The target was a helix-turn-helix domain-containing protein from Lactobacillaceae.

Target sequence: MSKEYLTFKEAMSYMGFTTYDSLRKTIKQGLPVIKFGNSKRISKTAIDEFMQAHTVQAHPSKAVVNHD

Starting minibinder sequence: MLSKKSIKKFFRKTIKISNFARKKLSKKTMIKILRKLLKITSKFIKKNLPNIPSDLVPSFKEVEEFDDEEVELSMESYEKLMRDFINN

Backbone model:
């Protein structure tokens, strides 16, 4: 099975987040979440598109600000 | 509003309960306790520390909609915030 649909812990690792606060803020900013009954997932494609839209230097550092 | 000392006491107690639940209780019971702690702590922070950004404090409704993974992850984030307050 492809790992396209990540758990929140996997999504945090993929995005370089160490706290859920960072992921929660990102979800509030528009990162789509897929709900399956009692479970939630986030697609890698949605993360890549979101990160590209908000990446200044393509690093998961504090330097990320609005980027075209 | 409670004093800084009283807030620290509340946070230390909350962290102790969380640690006990993770170490001593079944997964299902632990999740129930942590979800309750999230709700209690969110209300406490909004009442006593209104300067904390609202995006750091999930609402009661948000916590109800958390799955088990979100409950654990959110409580870990709260513990970091509470420890920072205690040590500062």
């Amino acid at each position: 099975m492809s790992k396209e649909y990540l758990t929140f812990k996997e999504a945090m690792s993929y995005m370089g987040f160490t706290t859920y606060d960072s992921l929660r803020k990102t979800i509030k900013q528009g990162l789509p979440v897929i709900k399956f009954g009692n479970s939630k997932r986030i697609s890698k494609t949605a993360i890549d598109e979101f990160m590209q839209a908000h990446t200044v230097q393509a690093h998961p550092s504090k330097a990320v600000v609005n980027h075209d | 509003m409670l004093s800084k000392k009283s807030i620290k006491k509340f946070f230390r107690k909350t962290i102790k309960i969380s640690n006990f639940a993770r170490k001593k209780l079944s997964k299902k019971t632990m999740i129930k306790i942590l979800r309750k702690l999230l709700k209690i702590t969110s209300k406490f922070i909004k009442k006593n520390l209104p300067n904390i950004p609202s995006d750091l404090v999930p609402s009661f409704k948000e916590v109800e909609e958390f799955d088990d993974e979100e409950v654990e992850l959110s409580m870990e984030s709260y513990e970091k915030l509470m420890r920072d307050f205690i040590n500062n």

All structures and binding effects described here came from computation rather than measurement.

## Round 1: E70→Y

The binder's E70, in helix 4, lay against target F8, Y20 and K40, hydrogen-bonding to Y20 and forming a salt bridge with K40. After E70→Y, the binder showed a large loss in predicted affinity relative to the starting design. It could no longer be placed reliably, perhaps because a bulky ring could not reproduce those polar contacts.

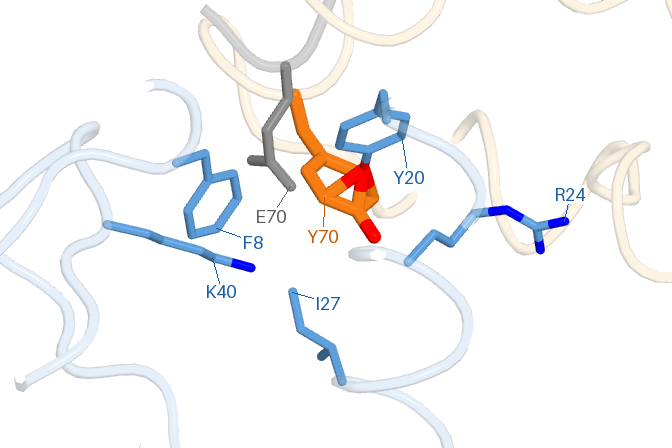
E70→Y, with the old side chain gray, the new one orange, and target F8, Y20, R24, I27 and K40 blue. Dashes in these pictures mark polar contacts in a single prediction; only those that persist from model to model count as bonds in the text.

## Round 2: E62→S

In binder helix 3, E62 formed salt bridges with target R24 and K28. When E62→S was modeled, the complex's stability was essentially unaffected, and the mutation was not kept. Serine made no lasting contact and some other interactions lapsed, but new ones, including a hydrogen bond from binder S77 to target D21, may have compensated.

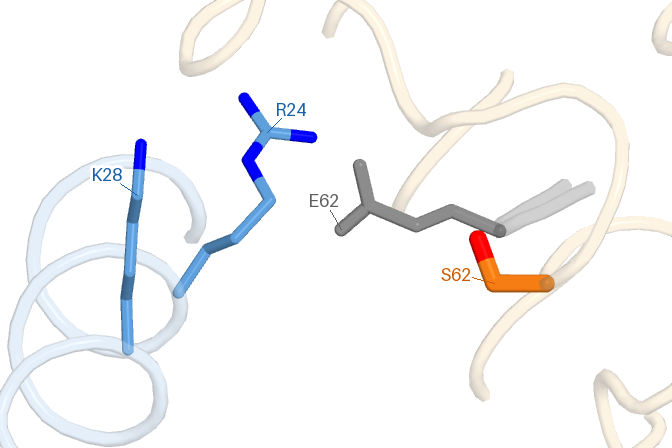
E62→S with target R24 and K28.

## Round 3: V57→I and L73→F

The binder's loop residue V57 grazed target R24, while L73 in helix 4 nestled against target F8, M12 and Y20. The pair was flagged as probably binding more loosely than the current lead. No dependable binding arrangement emerged. Phenylalanine may have crowded the hydrophobic patch, but neither mutation was tested alone.

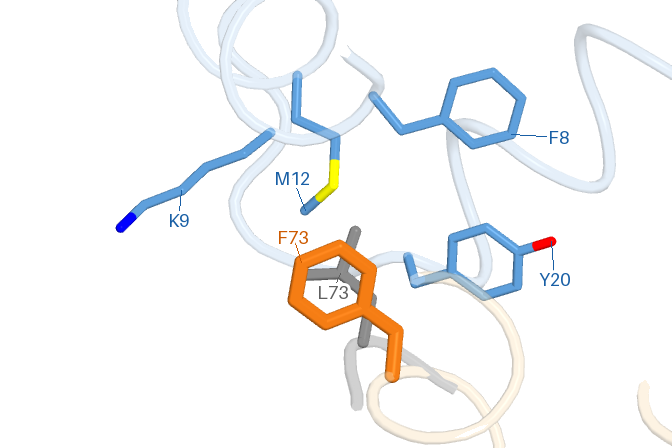
L73→F with target F8, K9, M12 and Y20.

## Round 4: L73→Y

This mutation changed only the binder leucine resting on target F8, M12 and Y20. The L73→Y variant was predicted to be less able to bind. Its placement was uncertain, though a plausible reason was that the patch suited a compact aliphatic side chain better than an aromatic ring.

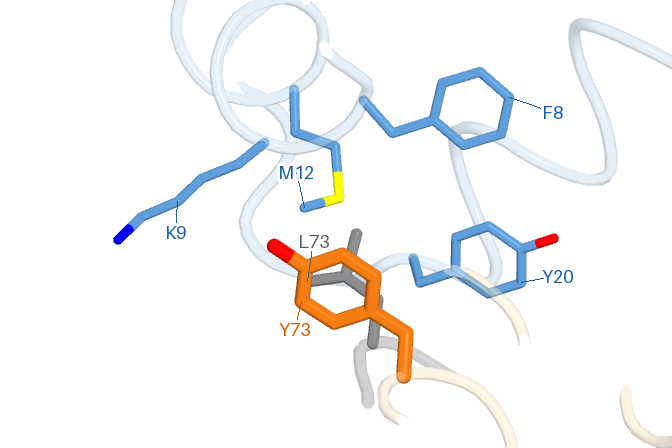
L73→Y with target F8, K9, M12 and Y20.

## Round 5: E69→W

E69, in binder helix 4, touched target F8 and hydrogen-bonded to the backbone of F8 and K9. With E69→W, the modeled association seemed to deteriorate sharply, leaving no well-defined complex. Tryptophan's side chain cannot accept hydrogen bonds from backbone amides as a carboxylate does, which probably cost the binder an anchor.

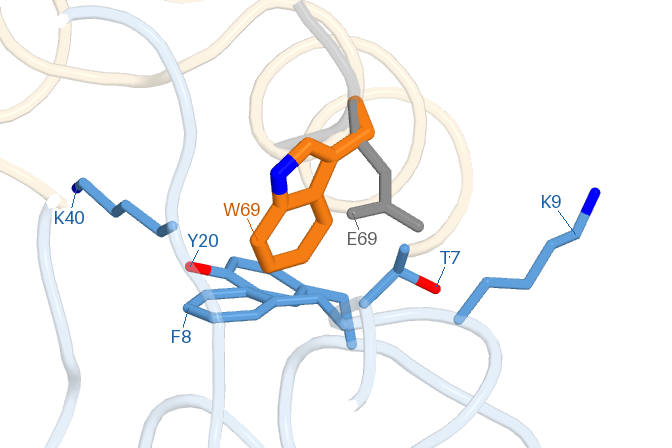
E69→W, laid onto the earlier design's pose, with target T7, F8, K9, Y20 and K40.

## Round 6: E62→Q

Glutamine replaced the binder glutamate that paired with target R24 and K28. With E62→Q in place, predicted binding stayed about level, and the starting design remained the current lead. Like serine, glutamine made no persistent target contact, suggesting that these salt bridges contributed little overall.

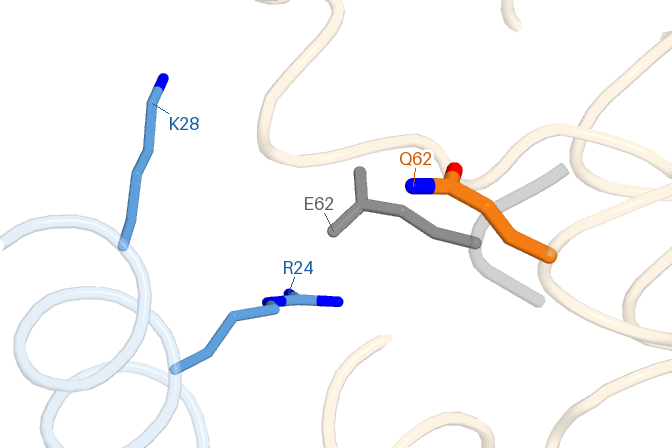
E62→Q with target R24 and K28.

## Round 7: E62→L

The same binder position, salt-bridged to target R24 and K28, received a hydrophobic side chain. After E62→L, the binder showed a loss in computed affinity relative to the current lead. Leucine only brushed R24, and binder P58 lost its contact with that arginine. Since serine and glutamine were tolerated, the likely problem was a nonpolar group in charged surroundings.

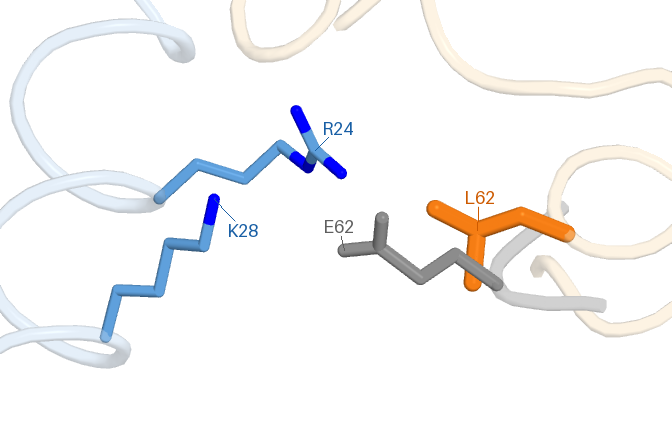
E62→L with target R24 and K28.

## Round 8: I52→V

I52 sat in a binder loop, with no sustained target contact. When I52→V was modeled, the complex was stabilized, and this variant became the current lead. Valine also stayed off the target, but binder F66 gained contact with target Y20, and binder D67 settled against target K40. The effect was presumably indirect, perhaps a small shift in the binder's own packing.

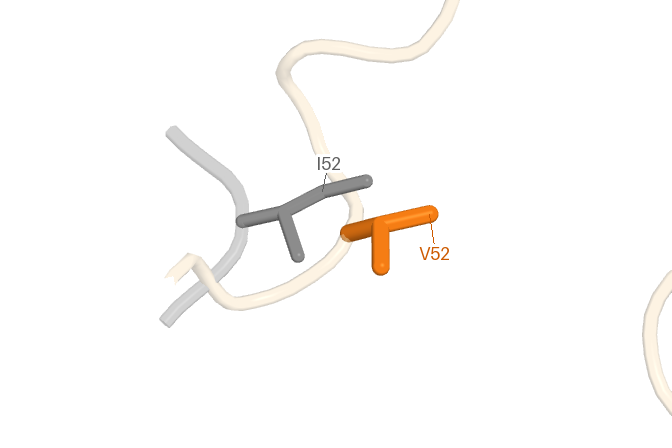
I52→V, with no target residue close enough to be drawn.

## Round 9: K80→Y

K80, in binder helix 4, made only glancing contact with target T19. K80→Y was flagged as probably looser than the current lead in the prediction. Tyrosine touched T19 just as lightly, so the contacts did not explain the loss.

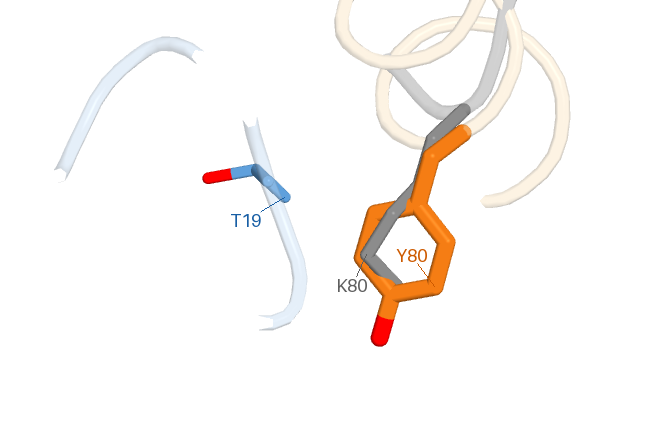
K80→Y with target T19.

## Round 10: D67→S

The binder's loop residue D67 leaned on target K40 and hydrogen-bonded to its backbone. The D67→S variant was predicted to be better able to bind, and the mutation joined I52→V in the current lead. Serine kept the packing but lost the hydrogen bond, so the contacts offered no clear explanation. Removing a charge from a very acidic stretch of the binder may have helped.

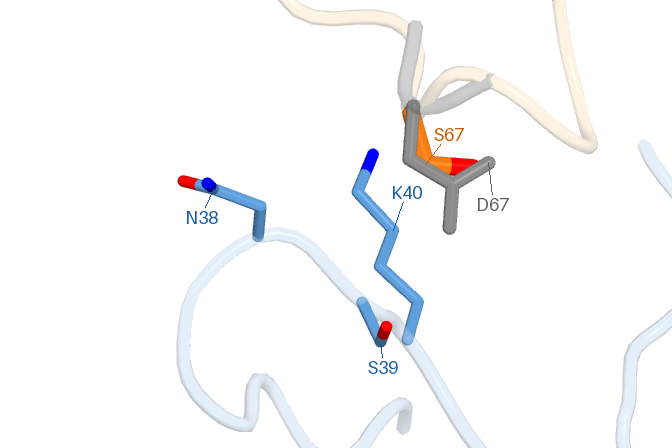
D67→S with target N38, S39 and K40.

## Round 11: S74→V

S74, in binder helix 4, sat against target Y20. With S74→V, the computed association seemed to deteriorate greatly. Valine still touched Y20, but binder S77 lost its hydrogen bond to that residue's backbone, and binder P58 came away from target R24. The branched side chain may have kept the helix from seating closely.

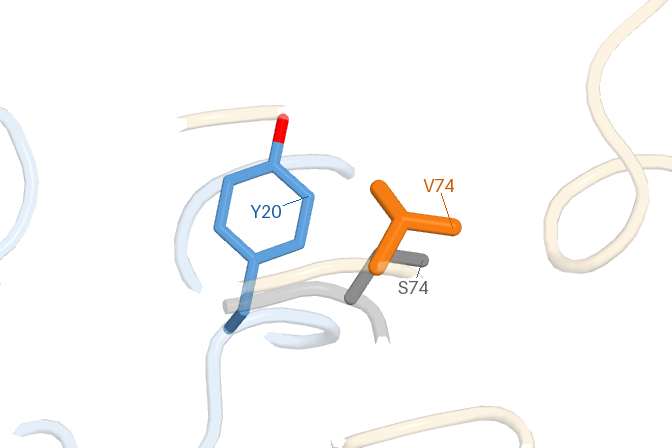
S74→V with target Y20.

## Round 12: D55→Q and L73→M

The binder's loop residue D55 made a backbone hydrogen bond with target R24 and a salt bridge with K25, while binder L73 contacted target F8, M12 and Y20. With both mutations in place, predicted binding fell steeply. Glutamine kept the hydrogen bond but not the salt bridge. Methionine kept leucine's partners, yet binder S77 lost its bond to the target Y20 backbone. The missing charge, altered packing or both could have been responsible.

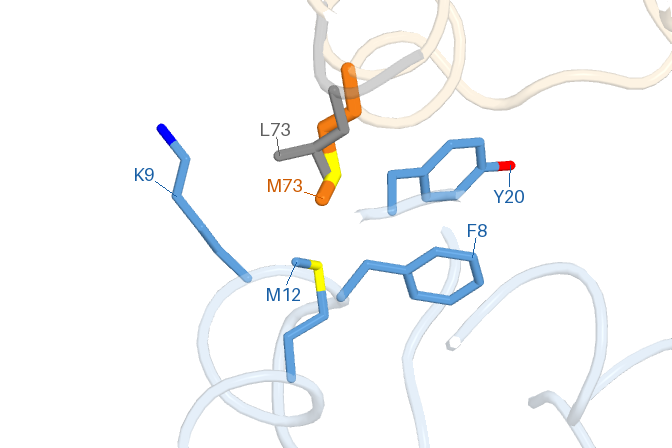
L73→M with target F8, K9, M12 and Y20.

## Round 13: S74→D

Aspartate replaced the binder serine beside target Y20. After S74→D, the binder showed lower predicted affinity than the current lead. Aspartate retained the Y20 contact and formed a salt bridge with target R24, while binder E62 lost its salt bridges and P58 its contact with R24. As with valine, a larger side chain here appeared to disturb the surrounding interface.

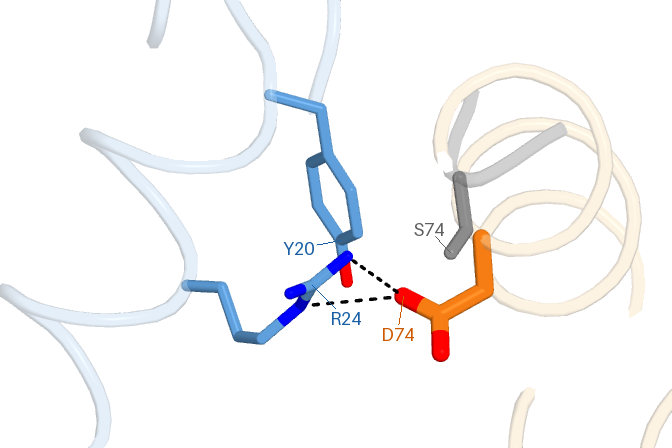
S74→D with target Y20 and R24.

## Round 14: E76→D

E76, in binder helix 4, had no regular partner on the target. When E76→D was modeled, the complex was about as stable as before, and the mutation was not carried forward. Aspartate likewise stayed clear of the target and preserved the charge, which probably explained the tolerance.

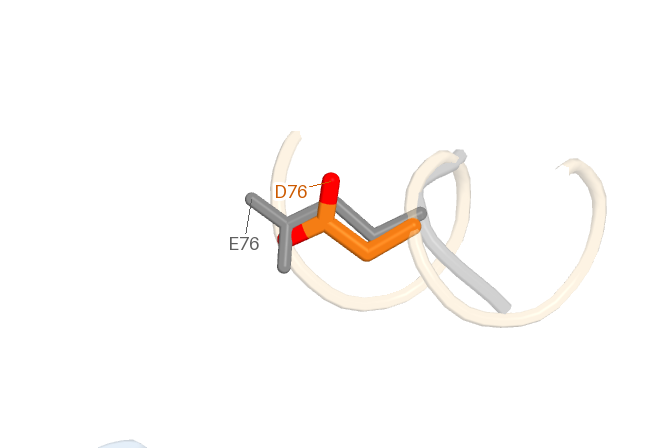
E76→D, with no target residue near enough to be drawn.

## Round 15: E70→Q

Binder E70 still lay against target F8, with a hydrogen bond to Y20 and a salt bridge to K40. E70→Q was flagged as probably indistinguishable from the current lead in predicted affinity, and glutamate stayed. Glutamine preserved the packing and hydrogen-bonded to both Y20 and K40, suggesting that shape and hydrogen bonding mattered more here than charge.

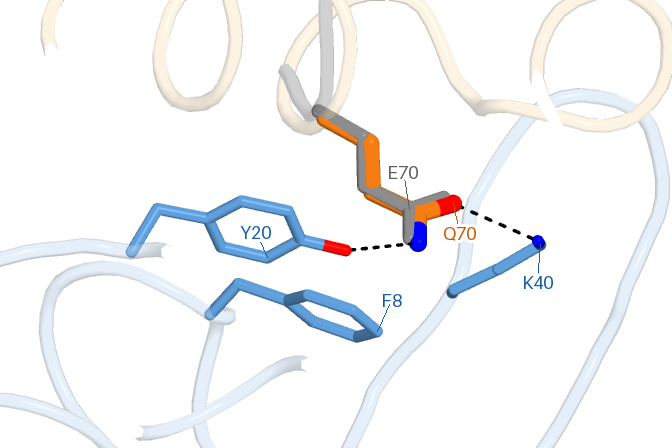
E70→Q with target F8, Y20 and K40.

## Round 16: E69→Q

In the current lead, binder E69 touched target T7 and F8 and hydrogen-bonded to the F8 and K9 backbone. The E69→Q variant was expected to be far less able to bind. Glutamine kept only the F8 interactions. Together with the tryptophan result, this suggested that the site needed a charged carboxylate able to engage adjacent backbone amides.

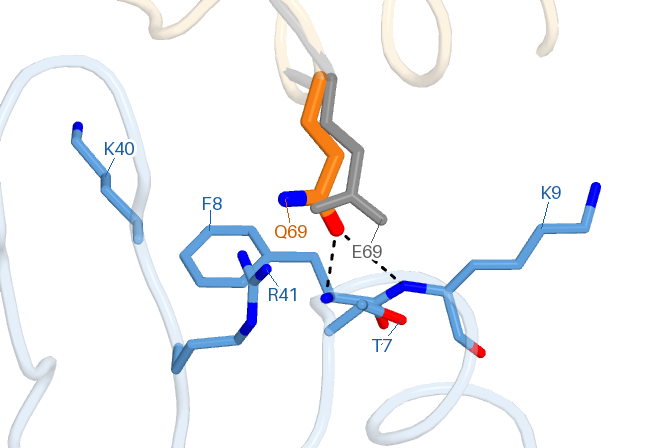
E69→Q with target T7, F8, K9, K40 and R41.

## Round 17: E70→L

Leucine replaced the binder glutamate that touched target F8 and made polar contacts with Y20 and K40. With E70→L, the modeled association seemed to deteriorate severely, and the binder's position became uncertain. Given the glutamine and tyrosine results, the site probably required a slender side chain with a polar tip.

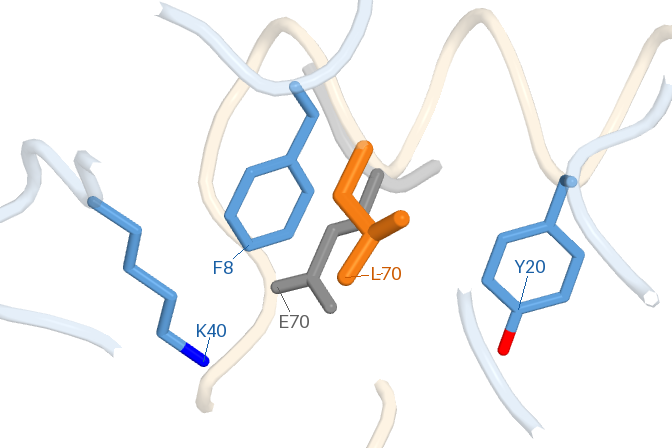
E70→L with target F8, Y20 and K40.

## Round 18: L56→R and S59→T

Both positions lay in a binder loop, where L56 rested against target D21 and S59 had no consistent target contact. With both mutations in place, predicted binding rose, and the pair was kept. Arginine formed a salt bridge with D21, while threonine remained out of contact. Matching the aspartate's charge was the likelier cause, although neither mutation was isolated.

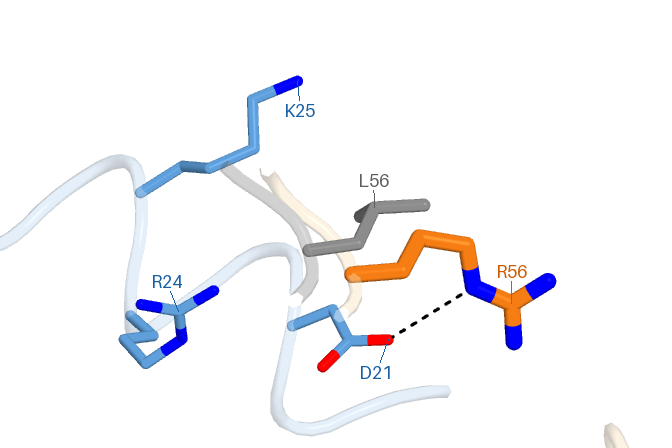
L56→R with target D21, R24 and K25.

## The resulting design

The best design carried I52→V, L56→R, S59→T and D67→S. It was predicted to bind far better than the starting design, with a confidently modeled interface.

Final sequence: MLSKKSIKKFFRKTIKISNFARKKLSKKTMIKILRKLLKITSKFIKKNLPNVPSDRVPTFKEVEEFSDEEVELSMESYEKLMRDFINN

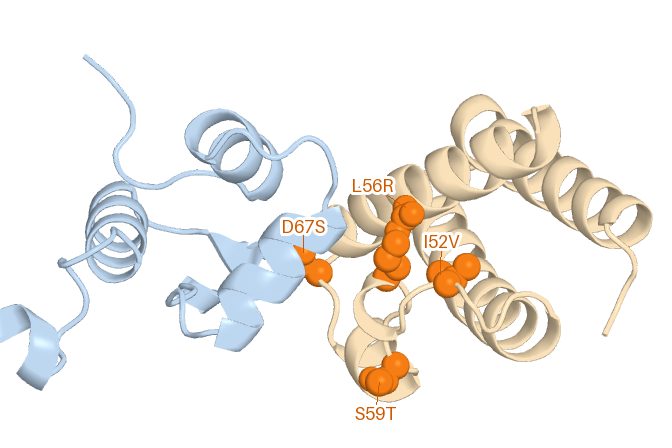
The whole final complex, with the target pale blue, the binder pale orange and the side chains that differ from the start as orange spheres.

## What the predictions favored

Binder helix 4 appeared to carry the interface. The predictions favored glutamate at 69 for the target's F8 and K9 backbone, and glutamate or glutamine at 70 for target Y20 and K40. They also favored leucine at 73 against target F8, M12 and Y20, and a small serine at 74, with binder S77 reaching the Y20 backbone.

In the binder's loops, they favored valine at 52, serine at 67 and, tested alongside threonine at 59, arginine at 56 opposite target D21. Aspartate at 55, facing target K25, seemed prudent to keep, though it was never changed alone. Binder position 62 accepted neutral polar residues.

The binder changes to avoid, by these predictions, were glutamine or tryptophan at 69, leucine or tyrosine at 70, aromatic rings at 73, larger residues at 74, leucine at 62 and tyrosine at 80.